Side-chain replacements in a nanobody against HypA

The starting design is a nanobody, a single antibody domain, modelled against the hydrogenase expression protein HypA from a Saprospirales bacterium. Whether a design binds better or worse is judged here from computed structures and their interfaces, and nothing is measured. Residues are numbered sequentially along each chain, not by an antibody scheme.

Target: MTAREFIQNLPSRVAPEAISGKNASFSFDLSGDDGGQFAVMVKDDKVEVVEGKPANADCEVRGNATDFMKVIRGELNPMMALFTGKIKVSNQKALMEYAKVFGLSK

Starting design: QVQLQESGGGLVQAGGSLRLSCAASGTTGTFDHMGWYRQAPGKERELVAGIINGRSRSYADSVKSRFTISRDNAKNTVYLQMNSLKPEDTAVYYCAAAYEGEPFFLYWGQGTQVTVSS

A model of the two together, with the target as the first chain:
Amino acid sequence: MTAREFIQNLPSRVAPEAISGKNASFSFDLSGDDGGQFAVMVKDDKVEVVEGKPANADCEVRGNATDFMKVIRGELNPMMALFTGKIKVSNQKALMEYAKVFGLSK
Amino acid sequence: QVQLQESGGGLVQAGGSLRLSCAASGTTGTFDHMGWYRQAPGKERELVAGIINGRSRSYADSVKSRFTISRDNAKNTVYLQMNSLKPEDTAVYYCAAAYEGEPFFLYWGQGTQVTVSS
Repeated sequence: MTAREFIQNLPSRVAPEAISGKNASFSFDLSGDDGGQFAVMVKDDKVEVVEGKPANADCEVRGNATDFMKVIRGELNPMMALFTGKIKVSNQKALMEYAKVFGLSK
Repeated sequence: QVQLQESGGGLVQAGGSLRLSCAASGTTGTFDHMGWYRQAPGKERELVAGIINGRSRSYADSVKSRFTISRDNAKNTVYLQMNSLKPEDTAVYYCAAAYEGEPFFLYWGQGTQVTVSS
């Protein structure tokens, strides 16, 4: 599964009760093959994904697609990814709240 | 409230040495990861050195063999010994720390300026 496929499938993977009452927007900027730029919006008990770079996301997540998928597969510890700069995060509090929902942590 | 405070920065001649310290307060336990980042004017903040899980050390290629990271777990304190300093090491140096149980969350210090003159 590519990073592009994983993000684009988030709407079907996230149960509404896991995000009930939540409102947030995320930008994913994943370089390399099988990556891309995605806006991920959490509102109205659902997740929506649109290709492209949003103007004002609550949190931007940047890294290459390979490292991102290593985190998803549990092959790279998310704190190791953050600490070593493989994954960069503009709003840590926002990402921490949604990390489990997005499959970025256990 | 967790707070990280850096000290030991300053002006130094090329070839000289500095030792940075970072002390944590407001903690309830020992950090799992601690390290140092730096940010030069007009550049993004980059990892310089880190201690992961209290054991494994990681260094940026540009500072290997010149910088040594160390940690005093009893005090939640991390140090950076910087030897053979070069003008390109000029930056604001930030202490960072993390608990394994708080994914994607780093605690940050306010930064300390290091200036290396030629």

The nanobody covers a largely nonpolar helical patch. Its H33, L47 and I52 surround target F83, while Y37 hydrogen-bonds to the nearby target backbone and E44 forms a salt bridge with target K88. The third binding loop, CDR3, lays F104, F105 and L106 across target L82, Q92, L95 and M96. Every replacement is in the nanobody, and each variant is compared with the template, the best design so far.

The first variant combines G35→S, I51→Y and E100→D. G35 grazes target F83, I51 has no steady target contact, and E100 hydrogen-bonds to target N77. The variant ranks lower and has no reliable pose, so the cause cannot be traced to one replacement.

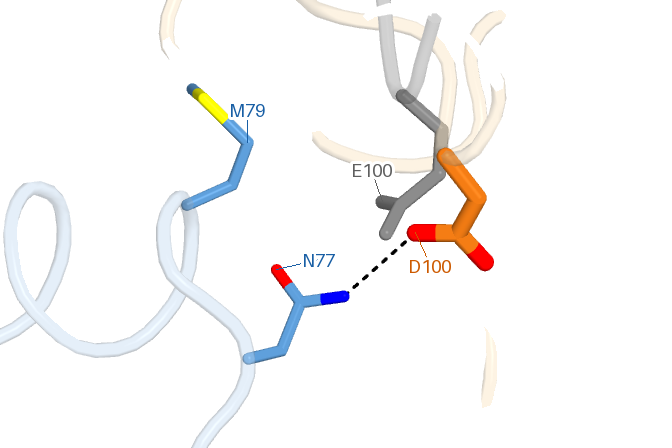
E100→D near target N77 and M79, with the old side chain gray, the new one orange and target residues blue. Each close-up shows one of several predicted models, with close polar atoms joined by dashes; the text counts only contacts that most of the models share.

E100→D appears again with H33→Y and I52→V. H33 rests against target M79 and F83, and I52 against target M80 and F83. This variant is predicted to bind better and becomes the template. Y33 keeps the histidine's contacts and adds a hydrogen bond to target N77, which the shorter D100 also reaches, while V52 retains only target M80. Tyrosine plausibly suits a nonpolar patch with a polar rim, although its contribution is not isolated.

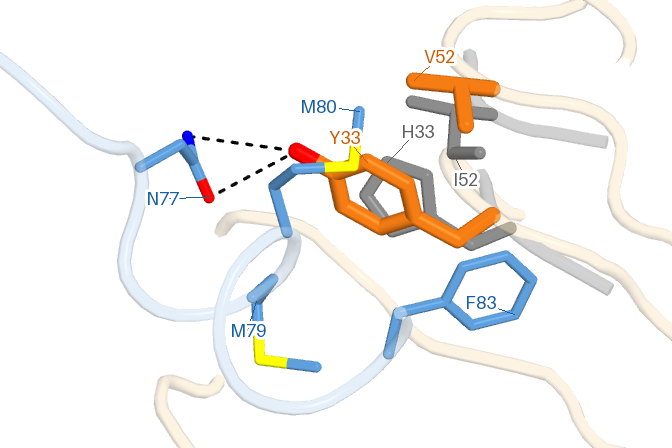
H33→Y and I52→V beside target N77, M79, M80 and F83.

L106→F changes a leucine that touches target M79 and L82 and hydrogen-bonds through its backbone to target Q92. Predicted binding is far worse, with no dependable pose. The rigid ring may be too bulky for this space.

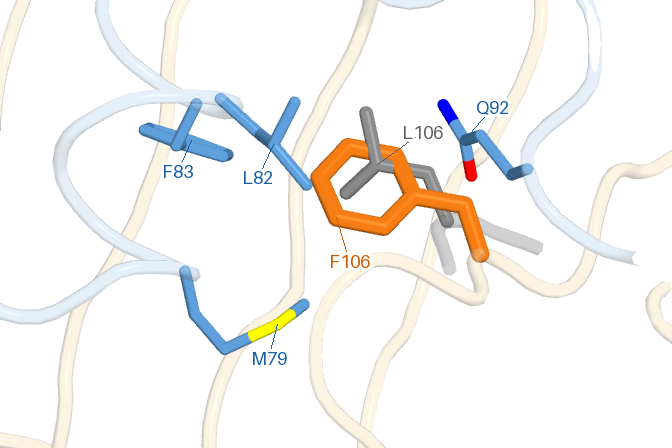
L106→F among target M79, L82, F83 and Q92.

Next door, F105→I removes a ring lying along target Q92, K93 and M96. The variant ranks far lower and cannot be placed with confidence. A compact, branched side chain probably covers this stretch of helix less well than a flat ring.

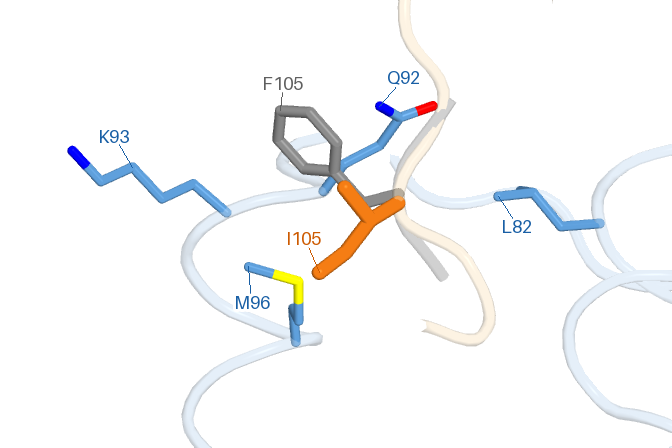
F105→I, overlaid on the template's pose, with target L82, Q92, K93 and M96.

G50→T, P103→T and L106→T are made together. G50 brushes target F83, P103 meets target A99 and S105, and L106 lies against target M79 and L82. The result ranks lower, and its pose is uncertain. A hydroxyl among nonpolar neighbors or the loss of proline's stiffness could be responsible.

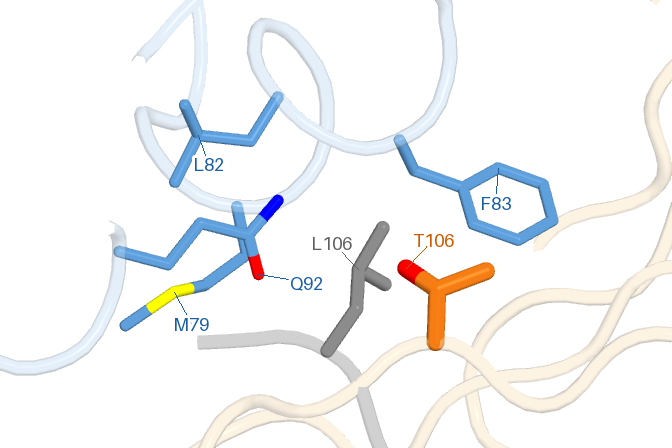
L106→T near target M79, L82, F83 and Q92.

Another variant carries G35→M, P103→Y and F105→N, altering the glycine near target F83, the same proline, and the ring on target M96. It is predicted to bind far worse, and no credible pose emerges. Losing the ring at 105 may again matter, though the added bulk elsewhere is also suspect.

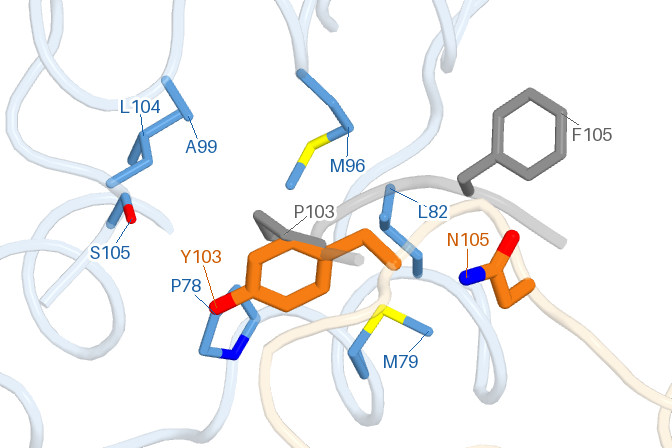
P103→Y and F105→N with target residues including P78, M96, A99 and S105.

Y33→H, D100→L and F104→A replace both hydrogen-bond partners of target N77 and a ring nestled among target P78, L82, I87, L95, A99 and L104. The ranking falls steeply, leaving no trustworthy pose. Leucine cannot hydrogen-bond through its side chain and alanine fills little space, so several losses probably add up.

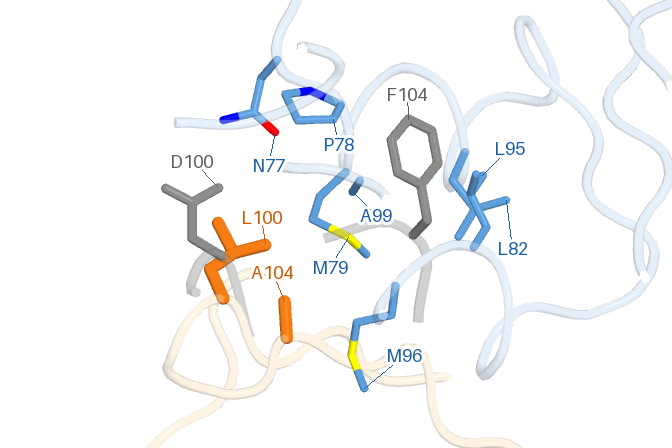
F104→A and D100→L, overlaid on the template's pose, near target N77, P78, L82 and L95.

F104→Y alone adds a hydroxyl to that same ring. The variant ranks higher and is the new template. Y104 leaves target L82, I87 and L95, lies against target P78, M96, A99, L104 and S105, and hydrogen-bonds to the backbone of target L104. That bond may explain the gain, but the wider interface shifts too: E44 gains a salt bridge with target R62, and Y33 loses its hydrogen bond to target N77.

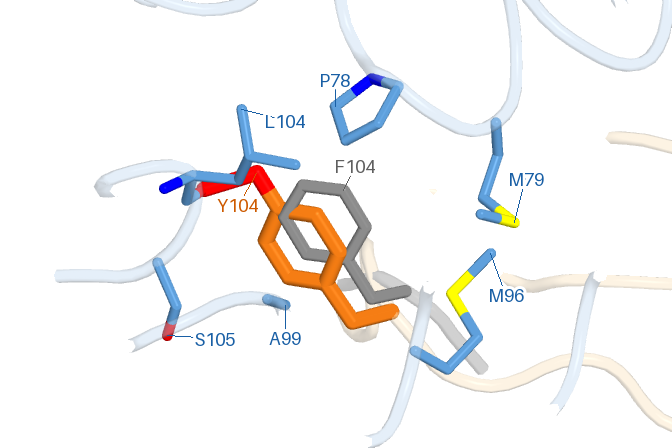
F104→Y, with the old binder overlaid on the new pose, near target P78, M96, A99, L104 and S105.

R57→T, Y99→W and L106→I follow. R57 has no steady contact, Y99 skims target M79, and L106 now touches target M79, F83, Q92 and M96. This combination is predicted to bind worse. I106 meets target L82 and F83 and makes the backbone bond to target Q92, while T57 and W99 add no contact. These changes do not explain the decline.

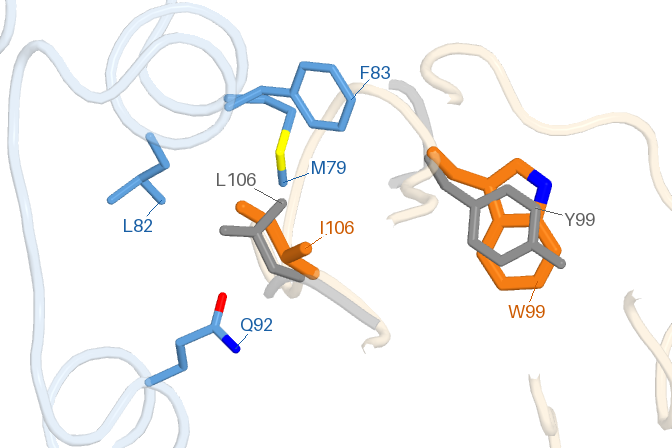
L106→I and Y99→W, with the old binder overlaid on the new pose, near target M79, L82, F83 and Q92.

A98→V, F105→M and L106→K alter three residues around target M79, which A98 and L106 contact and F105 now only brushes. The variant ranks far lower, without a convincing pose. Burying lysine's charge would be costly, although crowding at 98 or losing the ring could contribute.

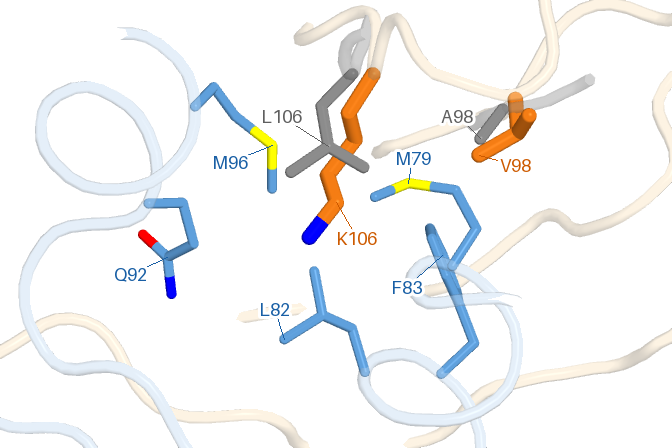
L106→K and A98→V, overlaid on the template's pose, with target M79, L82, F83, Q92 and M96.

L106→I returns with M34→I and S58→I. M34 is marginally in contact with target F83, and S58 rests on target T84. Predicted binding is better, and the variant becomes the template. I106 sits against target L82 with its backbone bonded to target Q92, while I34 and I58 touch the target only lightly. Elsewhere, Y37 regains a hydrogen bond to the backbone of target F83, and L47 and V52 meet target T84 and M80, respectively. The nanobody may be better seated, but I106 also appeared in a lower-ranked variant and cannot take the credit alone.

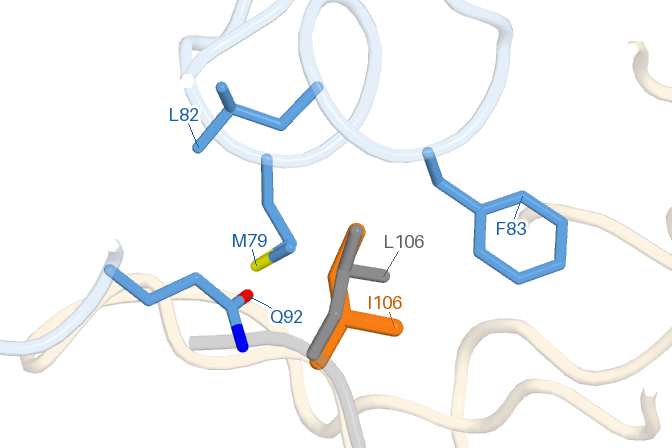
L106→I, with the old binder overlaid on the new pose, beside target M79, L82, F83 and Q92.

The next variant joins R57→T, Y104→L and F105→Y. R57 still lacks a steady contact, Y104 touches target P78, M79 and L104, and F105 lies on target Q92 and M96. It ranks higher and takes over as template. T57 stays clear of the target, and Y105 preserves the ring's contacts. The nanobody's L104 keeps target P78 and M79 and reaches target L82 and L95, suggesting that leucine settles further into the nonpolar hollow than tyrosine does.

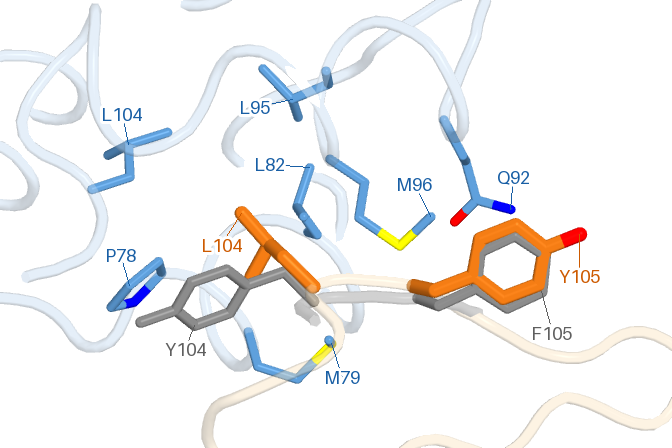
Y104→L and F105→Y among target P78, M79, L82, Q92, L95, M96 and L104.

Y99→W, E102→V and L104→Y change the tyrosine skimming target M79, a glutamate with no steady contact, and the leucine in the hollow. The variant is predicted to bind worse. W99 and V102 make only glancing contacts, and Y104 trades target L82 and L95 for target L104, a plausible source of the loss.

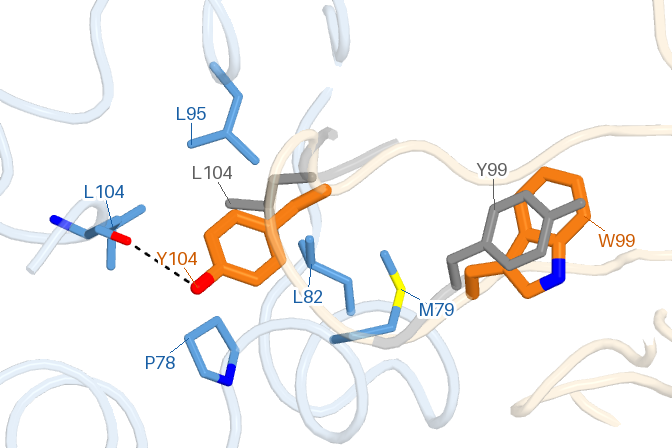
L104→Y and Y99→W with target P78, M79, L82, L95 and L104.

Y99→W is then made alone, enlarging the ring at the fringe of target M79. The ranking is essentially unchanged, and the template stays. Tryptophan's contact is just as faint, which points to the other two replacements as the cause of the preceding decline.

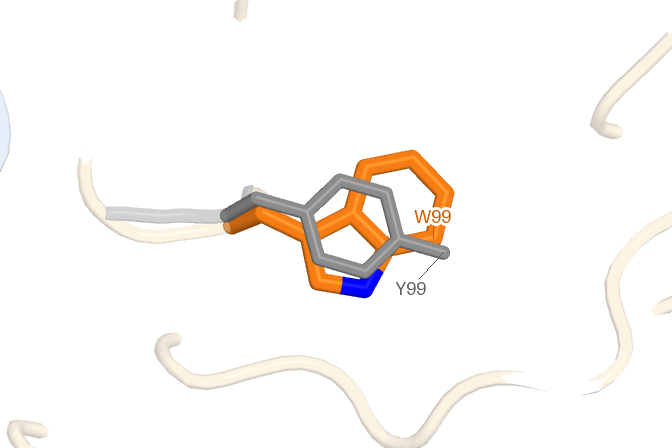
Y99→W, with no target residue close enough to be drawn.

T30→I accompanies E102→V and L104→Y. Of the old residues, only the leucine has steady target contacts. This variant ranks lower. I30 stays away from the target, and V102 grazes target L104 and S105. Y104 hydrogen-bonds to the backbone of target L104 but again gives up target L82 and L95, apparently a poor exchange.

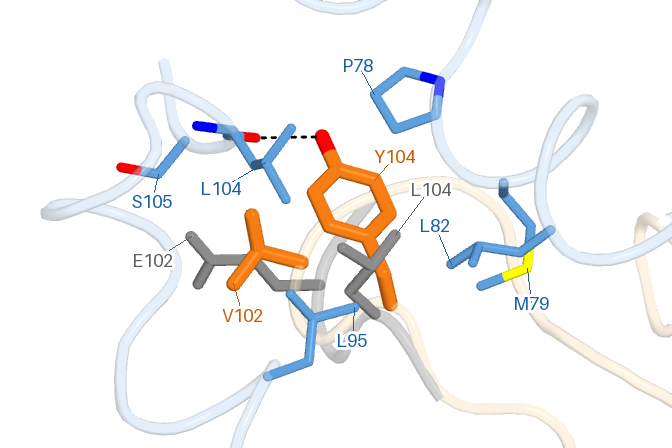
L104→Y and E102→V near target P78, M79, L82, L95, L104 and S105.

Y33→W, Y99→L and L104→F alter the leucine in the hollow, the peripheral Y99, and Y33, which in this template bonds to target N77 and covers target M79, M80 and F83. Predicted binding is far worse, and the pose is unresolved. Tryptophan lacks the hydroxyl and may crowd the patch, but the three effects cannot be separated.

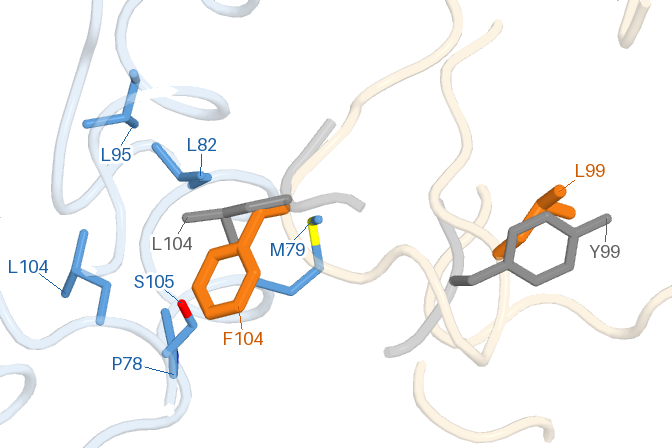
L104→F and Y99→L, overlaid on the template's pose, with target P78, M79, L82, L95, L104 and S105.

G29→S and N53→S are combined with L104→Y. G29 has no steady contact, N53 just reaches target M80, and the leucine fills the hollow. The variant ranks lower. The serines leave contacts unchanged, and Y104 loses target L82 and L95, despite its bond to the target backbone and another gained by E102. The recurring pattern supports leucine at 104 in this template, although the reversal is never made alone.

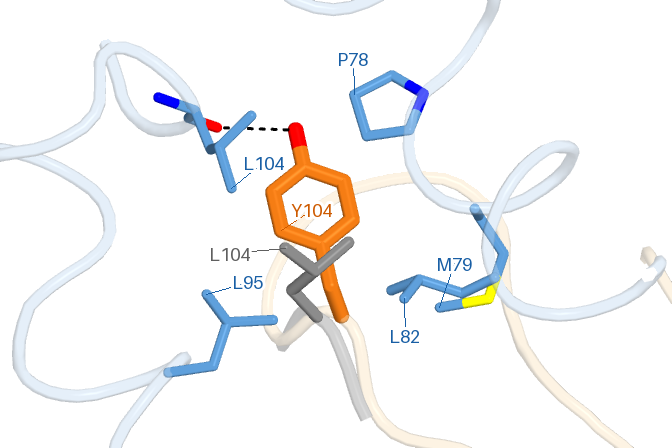
L104→Y beside target P78, M79, L82, L95 and L104.

I34→L, V52→S and I106→V change a residue brushing target F83, one resting on target M80 and F83, and one against target L82. This variant is predicted to bind far worse. L34 and V106 keep their predecessors' contacts, but S52 loses touch with the target. Y33 loses target N77 and M79, and A98 also loses target M79. Removing the nonpolar support at 52 may loosen this whole side of the interface.

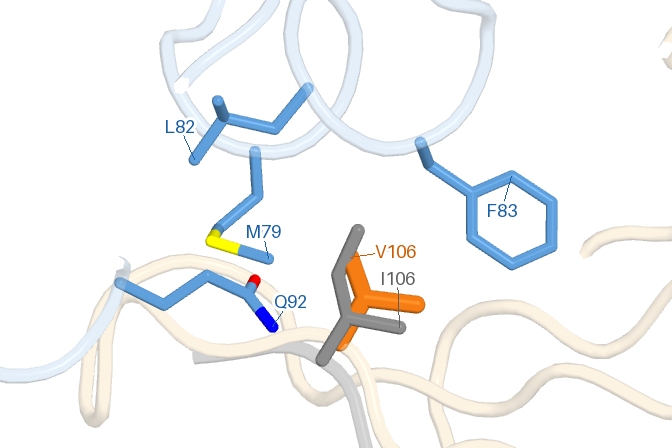
I106→V near target M79, L82, F83 and Q92.

The best design is therefore the template established by R57→T, Y104→L and F105→Y, which also carries Y33, I34, V52, I58, D100 and I106. It ranks far higher than the start, and its predicted interface is moderately confident.

Final design: QVQLQESGGGLVQAGGSLRLSCAASGTTGTFDYIGWYRQAPGKERELVAGIVNGRSTIYADSVKSRFTISRDNAKNTVYLQMNSLKPEDTAVYYCAAAYDGEPLYIYWGQGTQVTVSS

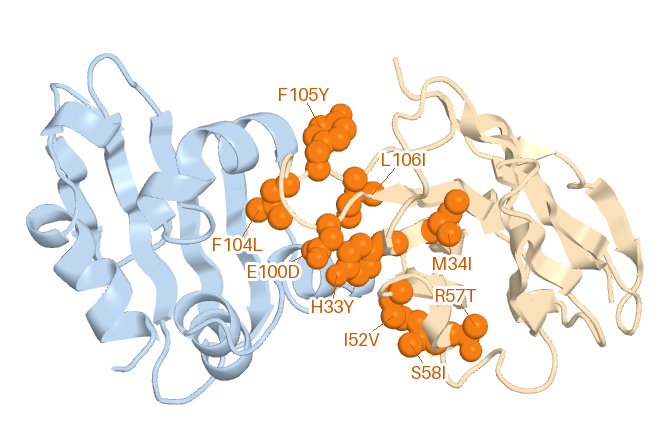
The final complex, with the target pale blue, the nanobody pale orange and side chains that differ from the start as orange spheres.

For this target, the predictions favor close nonpolar packing bordered by hydrogen bonds. In CDR3, that means leucine at 104 reaching target L82 and L95, an aromatic ring at 105 over target Q92 and M96, and isoleucine or leucine at 106, with its backbone bonded to target Q92. Across target M79, M80 and F83, they favor tyrosine at 33 and a modest nonpolar side chain at 52, with Y33 and an acidic residue at 100 engaging target N77. Framework residues Y37, E44 and L47 complete the interface at target F83, R62 and T84, respectively, while extra bulk at 99 brings no gain. The clearest things to avoid are phenylalanine at 106 and isoleucine in place of the ring at 105. Less certainly, because they come with other replacements, the predictions also disfavor polar or charged side chains at 52 and 106, alanine at 104 and tryptophan at 33.